# A nanobody against the strands and loops of Gar1

The surface this nanobody covered at the outset was a largely hydrophobic patch of strands and loops, with an aspartate at one edge. It belongs to Gar1, an H/ACA RNA-protein complex protein from Archaeoglobales.

The target sequence: MRLRKAGIVKHVTSRFVVVSANPEALPKVGSQIFTKRMEKIGVVYDIIGPVKSPFLLIKPGKGAKLNLSSEKLFVKGDDNGRSRKGKGSRKERGRKRNRKKGN

The starting nanobody: QVQLQESGGGLVQAGGSLRLSCAASGRTSSIRDMGWFRQAPGTEREFVAAIHWIVELAYYADSVKGRFTISIDKAKNTVYLQMNSLKPEDTAVYYCAARLPGLAYYEFGYWGQGTQVTVSS

Modelled complex:
Amino acid sequence: MRLRKAGIVKHVTSRFVVVSANPEALPKVGSQIFTKRMEKIGVVYDIIGPVKSPFLLIKPGKGAKLNLSSEKLFVKGDDNGRSRKGKGSRKERGRKRNRKKGN
Amino acid sequence: QVQLQESGGGLVQAGGSLRLSCAASGRTSSIRDMGWFRQAPGTEREFVAAIHWIVELAYYADSVKGRFTISIDKAKNTVYLQMNSLKPEDTAVYYCAARLPGLAYYEFGYWGQGTQVTVSS
């Protein structure tokens, strides 16, 4: 079982852990979140933020240890980070660099 | 199912301030985020600021950080955008928008009619 970086803890509130994340490698809502030591933190409750600077809102599991300042957090991957693109034309993806995605 | 009504736009000199309001009605219990986008003529609509309804975490476009503040009054289902230190490039139609469950974090599914903000030099 592999761990993939989900992001870095920005801060912790009484109800949620706020994690800055890479928009090109976002976990799905509902994904289980772990420390690098495989300790369960909780699940991705929602994803918010500007297109280029998203945050994960993690709802902690019961009993999770939340002394997480600036820690890296992870999702389990069973290769679910794998893109499943067969290769076709490159047209639409090599293009939109100075175009934003609805920001 | 959700209706959004903006108010507070107008004409102001550079360096001035305005406060926009957006009242939500209808099935407001589904709202995840509310926020503001803007569009000047000949440009794409761009993100300005939003606030998560549950966590009340605000987030901003870089171009407005430090000048604009978004806030929420959950009892009135209303968000506010306090715009300070306004510049001519802030001139645009400002749209209130709401994101509901099931949409990507950057997809806002409900929109107001917009309110004009004009900043003169």
């Amino acid at each position: 079982m592999r761990l993939r970086k989900a992001g870095i803890v920005k801060h912790v509130t009484s109800r949620f852990v706020v994690v800055s994340a890479n928009p090109e490698a976002l976990p799905k809502v509902g994904s289980q979140i772990f420390t690098k030591r495989m300790e369960k933190i909780g699940v991705v409750y929602d994803i918010i933020g500007p297109v280029k600077s998203p945050f994960l809102l993690i709802k902690p599991g019961k009993g999770a240890k939340l002394n997480l300042s600036s820690e890296k957090l992870f999702v389990k991957g069973d290769d679910n980070g794998r893109s499943r693109k067969g290769k076709g034309s490159r047209k639409e993806r090599g293009r939109k660099r100075n175009r934003k995605k609805g920001n | 199912q959700v209706q959004l009504q903006e108010s507070g736009g107008g004409l102001v000199q550079a360096g001035g301030s305005l406060r926009l309001s957006c009242a939500a009605s209808g099935r407001t219990s589904s709202i995840r985020d509310m926020g503001w986008f803007r569009q000047a003529p000949g440009t794409e609509r761009e993100f300005v600021a939003a606030i998560h309804w549950i966590v009340e975490l605000a987030y901003y476009a870089d171009s407005v950080k430090g000048r604009f503040t978004i806030s929420i009054d959950k009892a009135k289902n209303t968000v506010y955008l306090q715009m300070n230190s306004l510049k001519p490039e802030d001139t645009a139609v400002y749209y209130c928008a709401a994101r509901l469950p099931g949409l990507a974090y950057y997809e806002f599914g409900y929109w107001g009619q917009g309110t004009q903000v004009t900043v003169s030099s």

Residues are numbered sequentially along each chain, not by an antibody scheme. All the structures and binding effects here were computed, and only experiments could confirm them.

The patch centered on the target's I47 to V51, with D46 beside it and F16, V18 and L57 nearby. The binder's CDR2 lay across these side chains, while CDR3 brought R99 to the aspartate and Y105 to the hydrophobic stretch. Each variant was made from the best design so far, which we will call the template.

## The binding loops and the central patch

We began with S29F, which was predicted to come out about level with the template. Neither serine nor phenylalanine at this CDR1 position kept in contact with the target. The binder sat a little differently, but the template stayed.

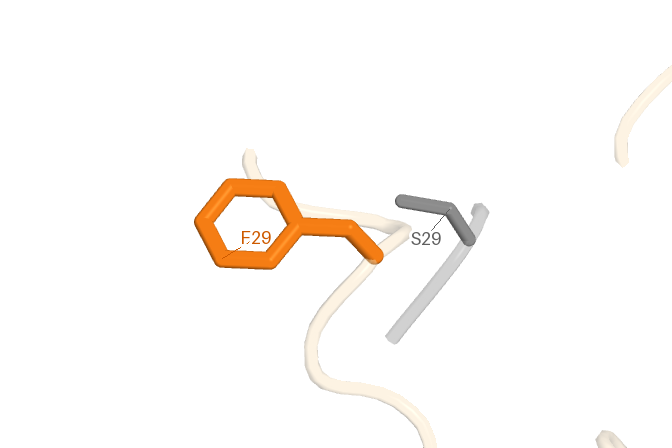
Position 29 in S29F, with no target residue near enough to draw; close-ups show old side chains in gray, new ones in orange and target residues in blue. Each close-up shows one of several predicted models, with close polar atoms joined by dashes; the text goes by what most predictions agree on, which may be fewer bonds.

Next came I54R/Y59N/R99Y/Y105I, a large regression in predicted binding. In CDR2, I54 had touched the target's F16, and Y59 had covered I48 to P50. In CDR3, R99 had formed a salt bridge with D46, and Y105 had nestled among L26, I47 to G49, V51 and P54. The variant had no reliable docked position, and with so much changed we could not blame any one mutation.

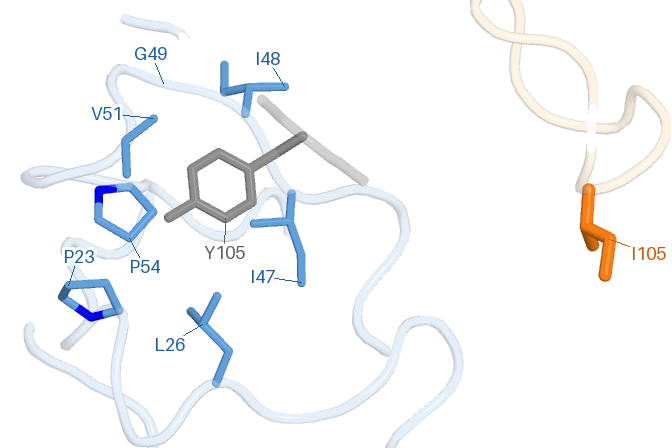
Y105I overlaid on the template's pose, among target residues including L26, I47, V51 and P54.

With Y106M, the binder's predicted hold loosened. This CDR3 tyrosine had rested against the target's V51, and with methionine the complex could not be placed with confidence. Methionine is hydrophobic too, so greasiness alone was apparently not enough.

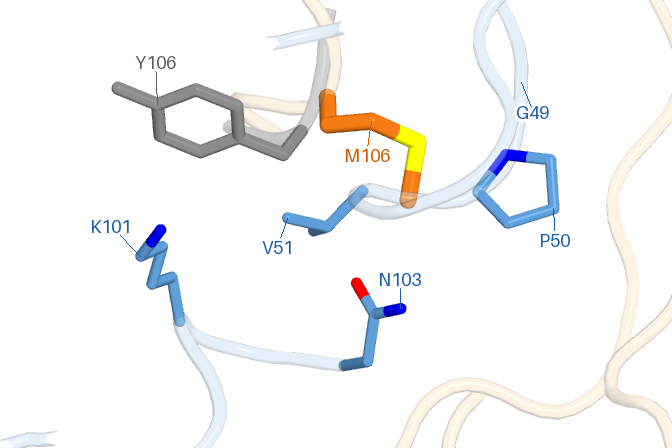
Y106M overlaid on the template's pose, near the target's G49, P50 and V51.

For D33Y/L57F/Y59E/Y106F, the calculation gave severely impaired binding, with no dependable pose. The variant removed a CDR1 aspartate near the target's D46, but also altered the binder's residues over V18, I48, P50 and V51. A charged glutamate facing that nonpolar surface was one plausible cost.

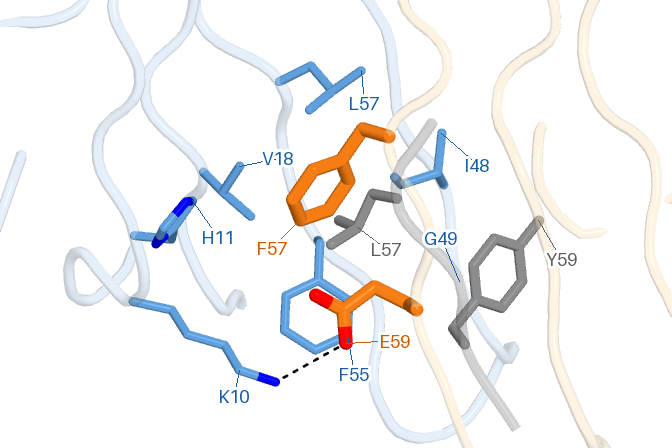
L57F and Y59E, with target residues including H11, V18, I48 and G49.

H52R/Y59N was expected to finish far behind the template. The binder's H52, in CDR2, had hydrogen-bonded to D46 while touching the target's I48 and L57. An arginine near an aspartate sounds attractive, yet no convincing complex emerged. Its length may have been awkward here, or the loss of the Y59 ring may have been enough.

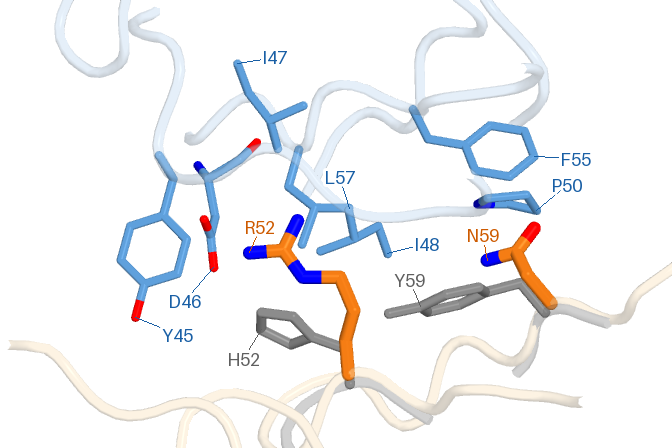
H52R and Y59N overlaid on the template's pose, near the target's D46, I48, P50 and L57.

## Around the target's D46

D33T alone was a predicted improvement, and it became the template. The binder's D33 had placed a negative charge close to the target's D46. Threonine made no lasting contact, so the likely benefit was relief from repulsion. The binder also repositioned, and in the new template CDR3 touched the target's basic tail, around R90 to R95.

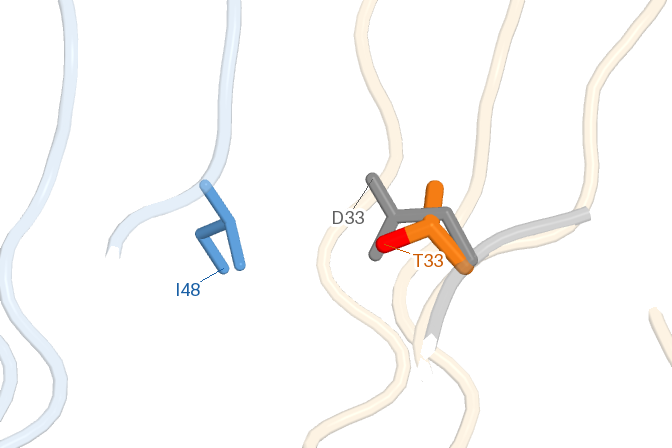
D33T near the target's I48, with the old binder overlaid on the new pose.

With R99Q, the modelled grip weakened. Glutamine gave up the salt bridge to the target's D46 and found no other steady partner. The binder moved and its R32 gained a hydrogen bond to the I47 backbone, which did not make up the difference. D46 seemed to favor a positive neighbor.

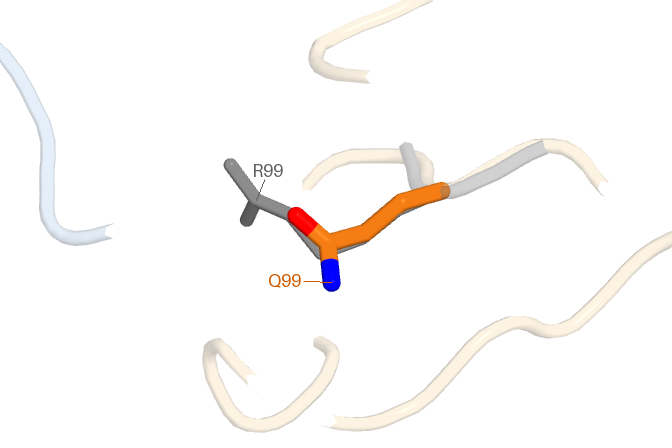
R99Q with the old binder overlaid on the new pose, and no target residue near enough to draw.

## CDR3, the basic tail and the rim

The prediction for L57F/Y105W/Y106R/F108P was impaired binding. The binder's F57 added a contact with V18, and W105 kept much of the tyrosine's packing but lost its hydrogen bond to the V51 backbone. R106 still touched V51 but let go of R90, E92 and R93. F108 had made main-chain hydrogen bonds with the target's R93 and R95, and these vanished with proline, which has no amide hydrogen to donate. Releasing the tail probably contributed to the loss.

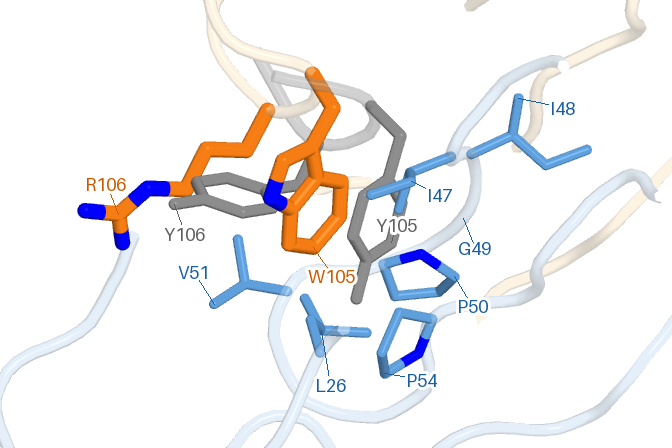
Y105W and Y106R near the target's L26, I47 to V51 and P54, with the old binder overlaid on the new pose.

R32Y/A58S/L100E/L103I was predicted to come out ahead, and all four mutations were carried forward. R32 had only grazed the target's Y45 and D46, whereas Y32 settled against Y45. E100 formed a salt bridge with R95 where leucine had made no contact. I103 touched R95 as L103 had, and position 58 stayed clear of the target. As the binder adjusted, its V55 reached T13 and V18, and H52 lost its hydrogen bond to D46. The aromatic contact and the charge pair were both plausible gains, but neither was tested alone.

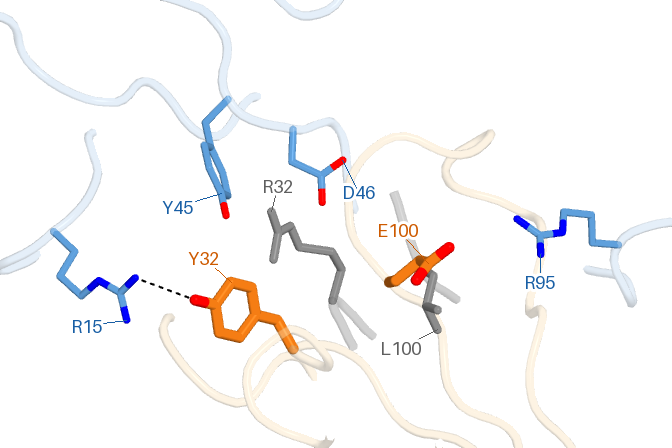
R32Y and L100E, with the target's R15, Y45, D46 and R95.

Y106H/G109V was a step backward in computed binding. H106 kept the contact with V51 but lost the tyrosine's contacts with R90, E92 and R93, and V109 lacked the glycine's backbone hydrogen bond to the target's R97. The framework suffered too: the binder's F37 left E92 and R93, and its E44 lost a salt bridge to K91. The tail seemed to be held by contacts that depended on one another.

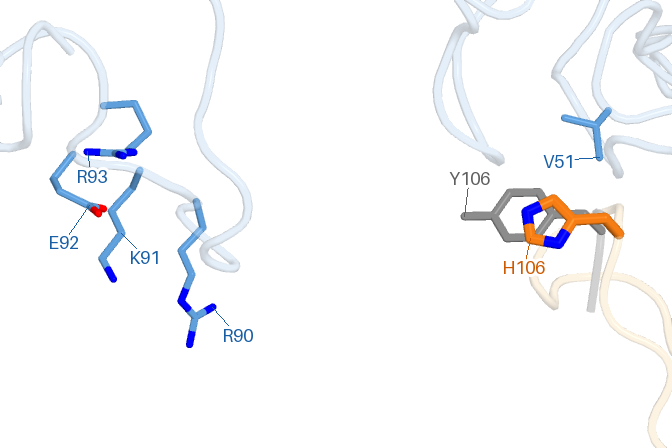
Y106H, with the target's V51 and R90 to R93.

With H52R/E100L/Y106L/G109A, the predicted hold slackened drastically, and no pose could be trusted. These mutations removed the histidine beside the target's I48 and L57 and the glutamate paired with R95, and changed two further residues that had held the tail. Their separate costs remained unknown.

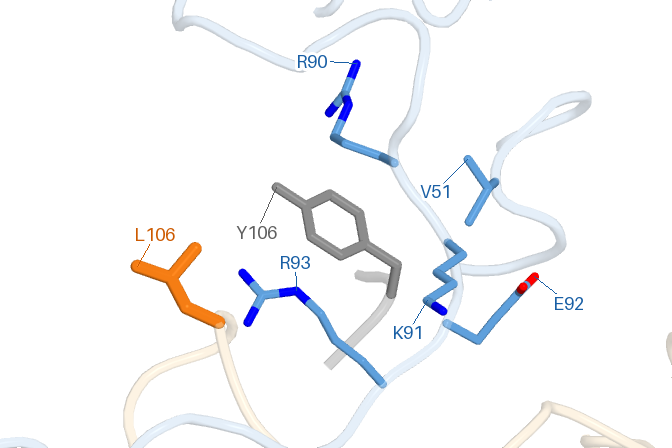
Y106L overlaid on the template's pose, beside the target's V51 and R90 to R93.

## The hydrophobic stretch and its neighbors

For Y105Q, the model gave greatly impaired binding. Tyrosine had spanned the target's L26, I47 to G49, V51 and P54, and hydrogen-bonded to the V51 backbone. Glutamine touched only I47. The binder's Y106 took over the hydrogen bond but left E92, and other tail contacts were lost. This single mutation marked Y105 as an anchor, probably because it combined a broad ring with a well-placed hydrogen bond.

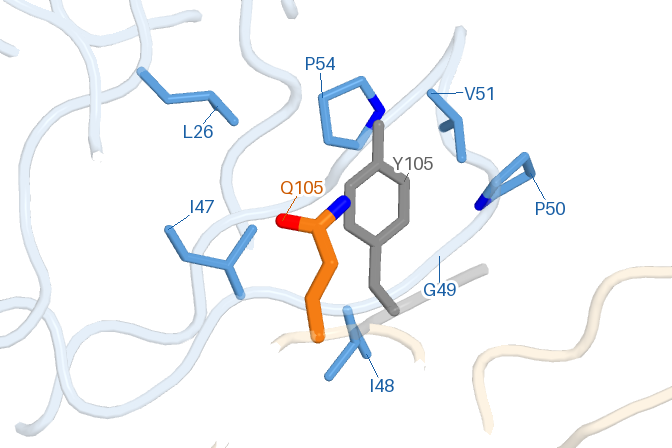
Y105Q, with the target's L26, I47 to V51 and P54.

H52K/Y59F/Y105R/F108V was likewise expected to trail by a wide margin, and its placement was uncertain. It put charges at two binder positions that had faced hydrophobic side chains, and altered the residues against G49 and P50 and along the tail. Given Y105Q, losing that tyrosine might have been sufficient.

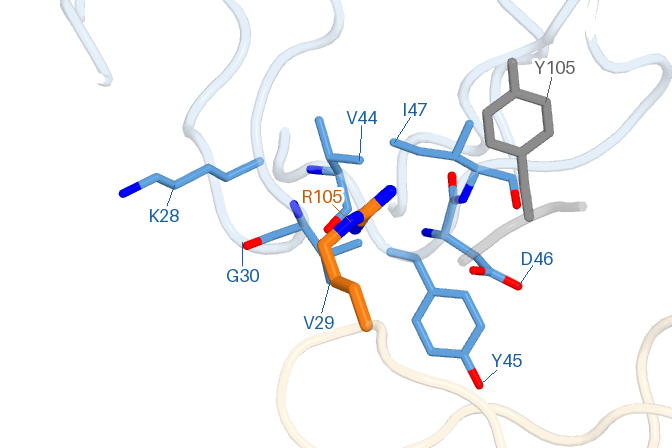
Y105R overlaid on the template's pose, near target residues including V29, Y45, D46 and I47.

L57I/R99K, a conservative pair, was a predicted setback. The binder's I57 kept the target's F55 and traded I48 for H11 and V18. K99 retained the template's hydrogen bond to the I47 backbone but lost the salt bridge to D46. Charge alone may not replace arginine's longer, forked side chain, although the isoleucine could share the blame.

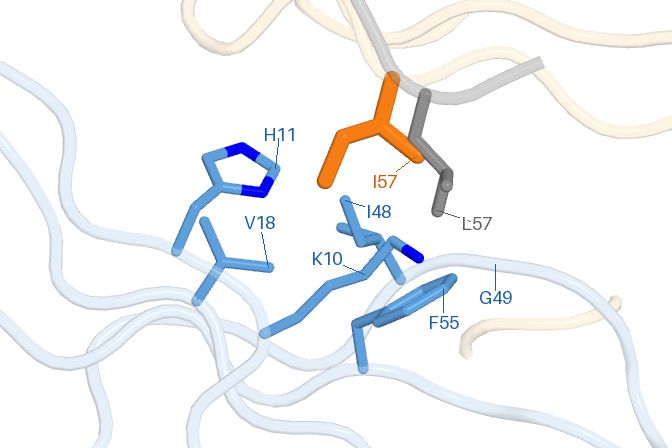
L57I, with target residues including H11, V18, I48 and F55.

With R99F/Y106F, the computed hold fell away sharply, leaving no credible docking. F99 could offer neither a charge to the target's D46 nor a side-chain hydrogen bond to I47. F106 lacked only a hydroxyl, but we could not tell whether that mattered independently.

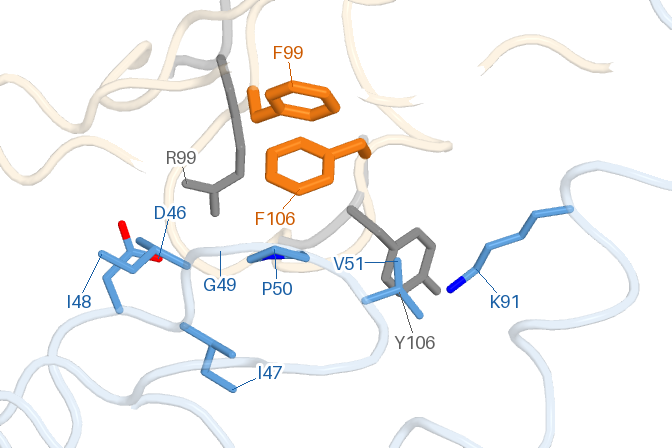
R99F and Y106F, with the target's D46 to V51 and K91.

The modelled result for I103L/Y105L/Y106S/F108N was much poorer binding. These CDR3 positions had bridged the hydrophobic stretch and the tail, and none of the replacements stayed in contact with either. The binder's F37 and E44 also lost the tail. Y59 gained a hydrogen bond to the G49 backbone, apparently small compensation for three aromatic rings.

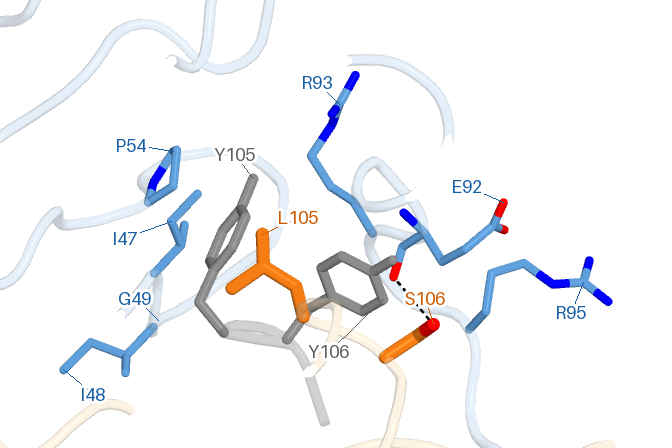
Y105L and Y106S, with target residues including I47, P54, E92 and R95.

## CDR1, CDR2 and the edge of the sheet

S29F/E56G was predicted to beat the template, and it took its place. Neither position touched the target steadily, before or after. Elsewhere, the binder's S30 gained a hydrogen bond to R15, I31 met Y45, and Y59 bonded to the G49 backbone, while V55 left T13 and V18. Glycine may have let CDR2 settle differently. S29F had been neutral earlier, but on another template, so we could not assign the gain to E56G.

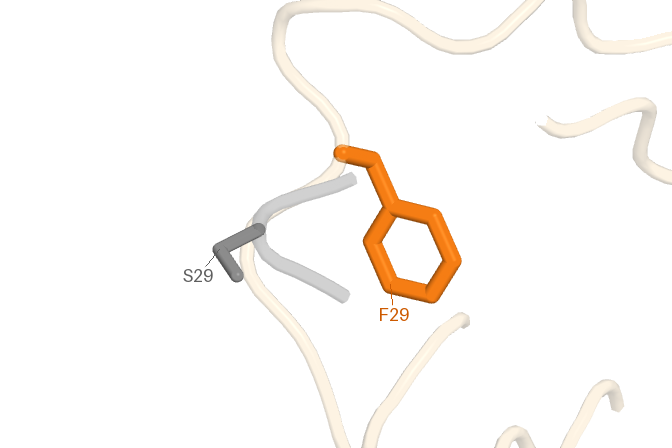
S29F with the old binder overlaid on the new pose, and no target residue near enough to draw.

S30R/V55S/L57D/I103V brought a steep decline in predicted binding. R30 lost the hydrogen bond to the target's R15, and V103 no longer reached R95. S55 still touched the target's L57 and added F16, but D57 exchanged nonpolar contacts with I48 and F55 for a hydrogen bond to H11. H52 regained its bond to D46, while I31 left Y45. A charge beside that hydrophobic surface was a likely liability, though not an isolated one.

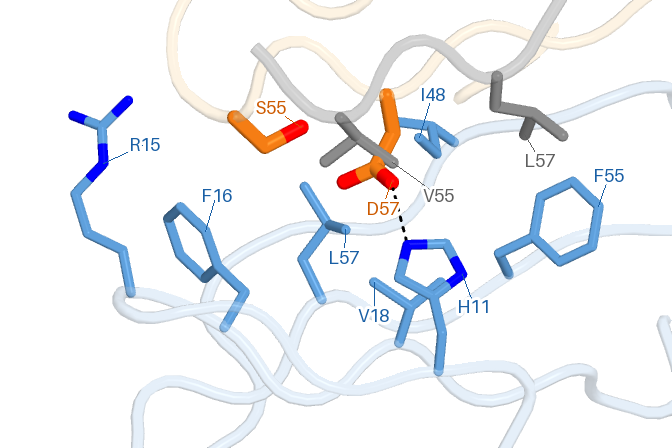
V55S and L57D, with target residues including H11, F16, I48 and F55.

## What this surface asks of a binder

The best design combined D33T, R32Y/A58S/L100E/L103I and S29F/E56G. It was predicted to bind far better than the starting nanobody, with a confidently modelled interface.

Its sequence: QVQLQESGGGLVQAGGSLRLSCAASGRTFSIYTMGWFRQAPGTEREFVAAIHWIVGLSYYADSVKGRFTISIDKAKNTVYLQMNSLKPEDTAVYYCAAREPGIAYYEFGYWGQGTQVTVSS

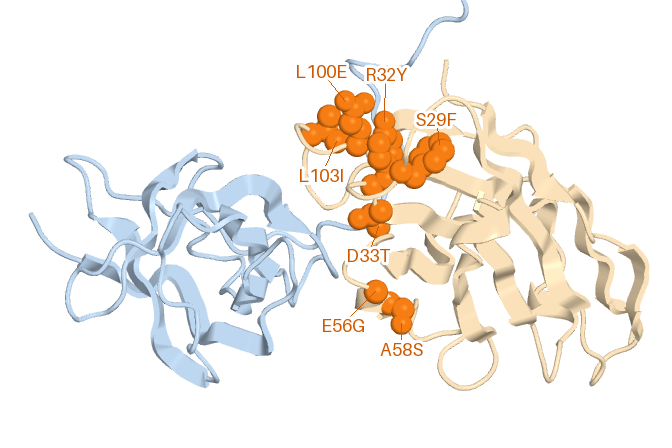
The final complex, with the target in pale blue, the binder in pale orange and side chains that differ from the start as orange spheres.

The predictions favored tyrosine at binder position 105, covering the target's L26, I47 to V51 and P54 and bonding to the V51 backbone. They favored arginine at 99 to pair with D46, and a neutral threonine over aspartate at 33. Tyrosine at 106 linked V51 to the tail, and every variant replacing it fared worse, including those that kept a ring.

The basic tail was met by main-chain hydrogen bonds from the binder's Y106 and F108, packing from F37, F47 and I103, and salt bridges from E44 to K91 and E107 to R93. In CDR2, the predictions favored keeping H52, L57 and Y59 against the target's I48 to P50, F55 and L57, though these were only ever changed alongside other mutations.

What the predictions disfavored was a negative charge next to D46, charged or small polar side chains over the hydrophobic patch, and changes that released the tail. The gains came from positions with few or unfavorable contacts, while the anchors stayed intact.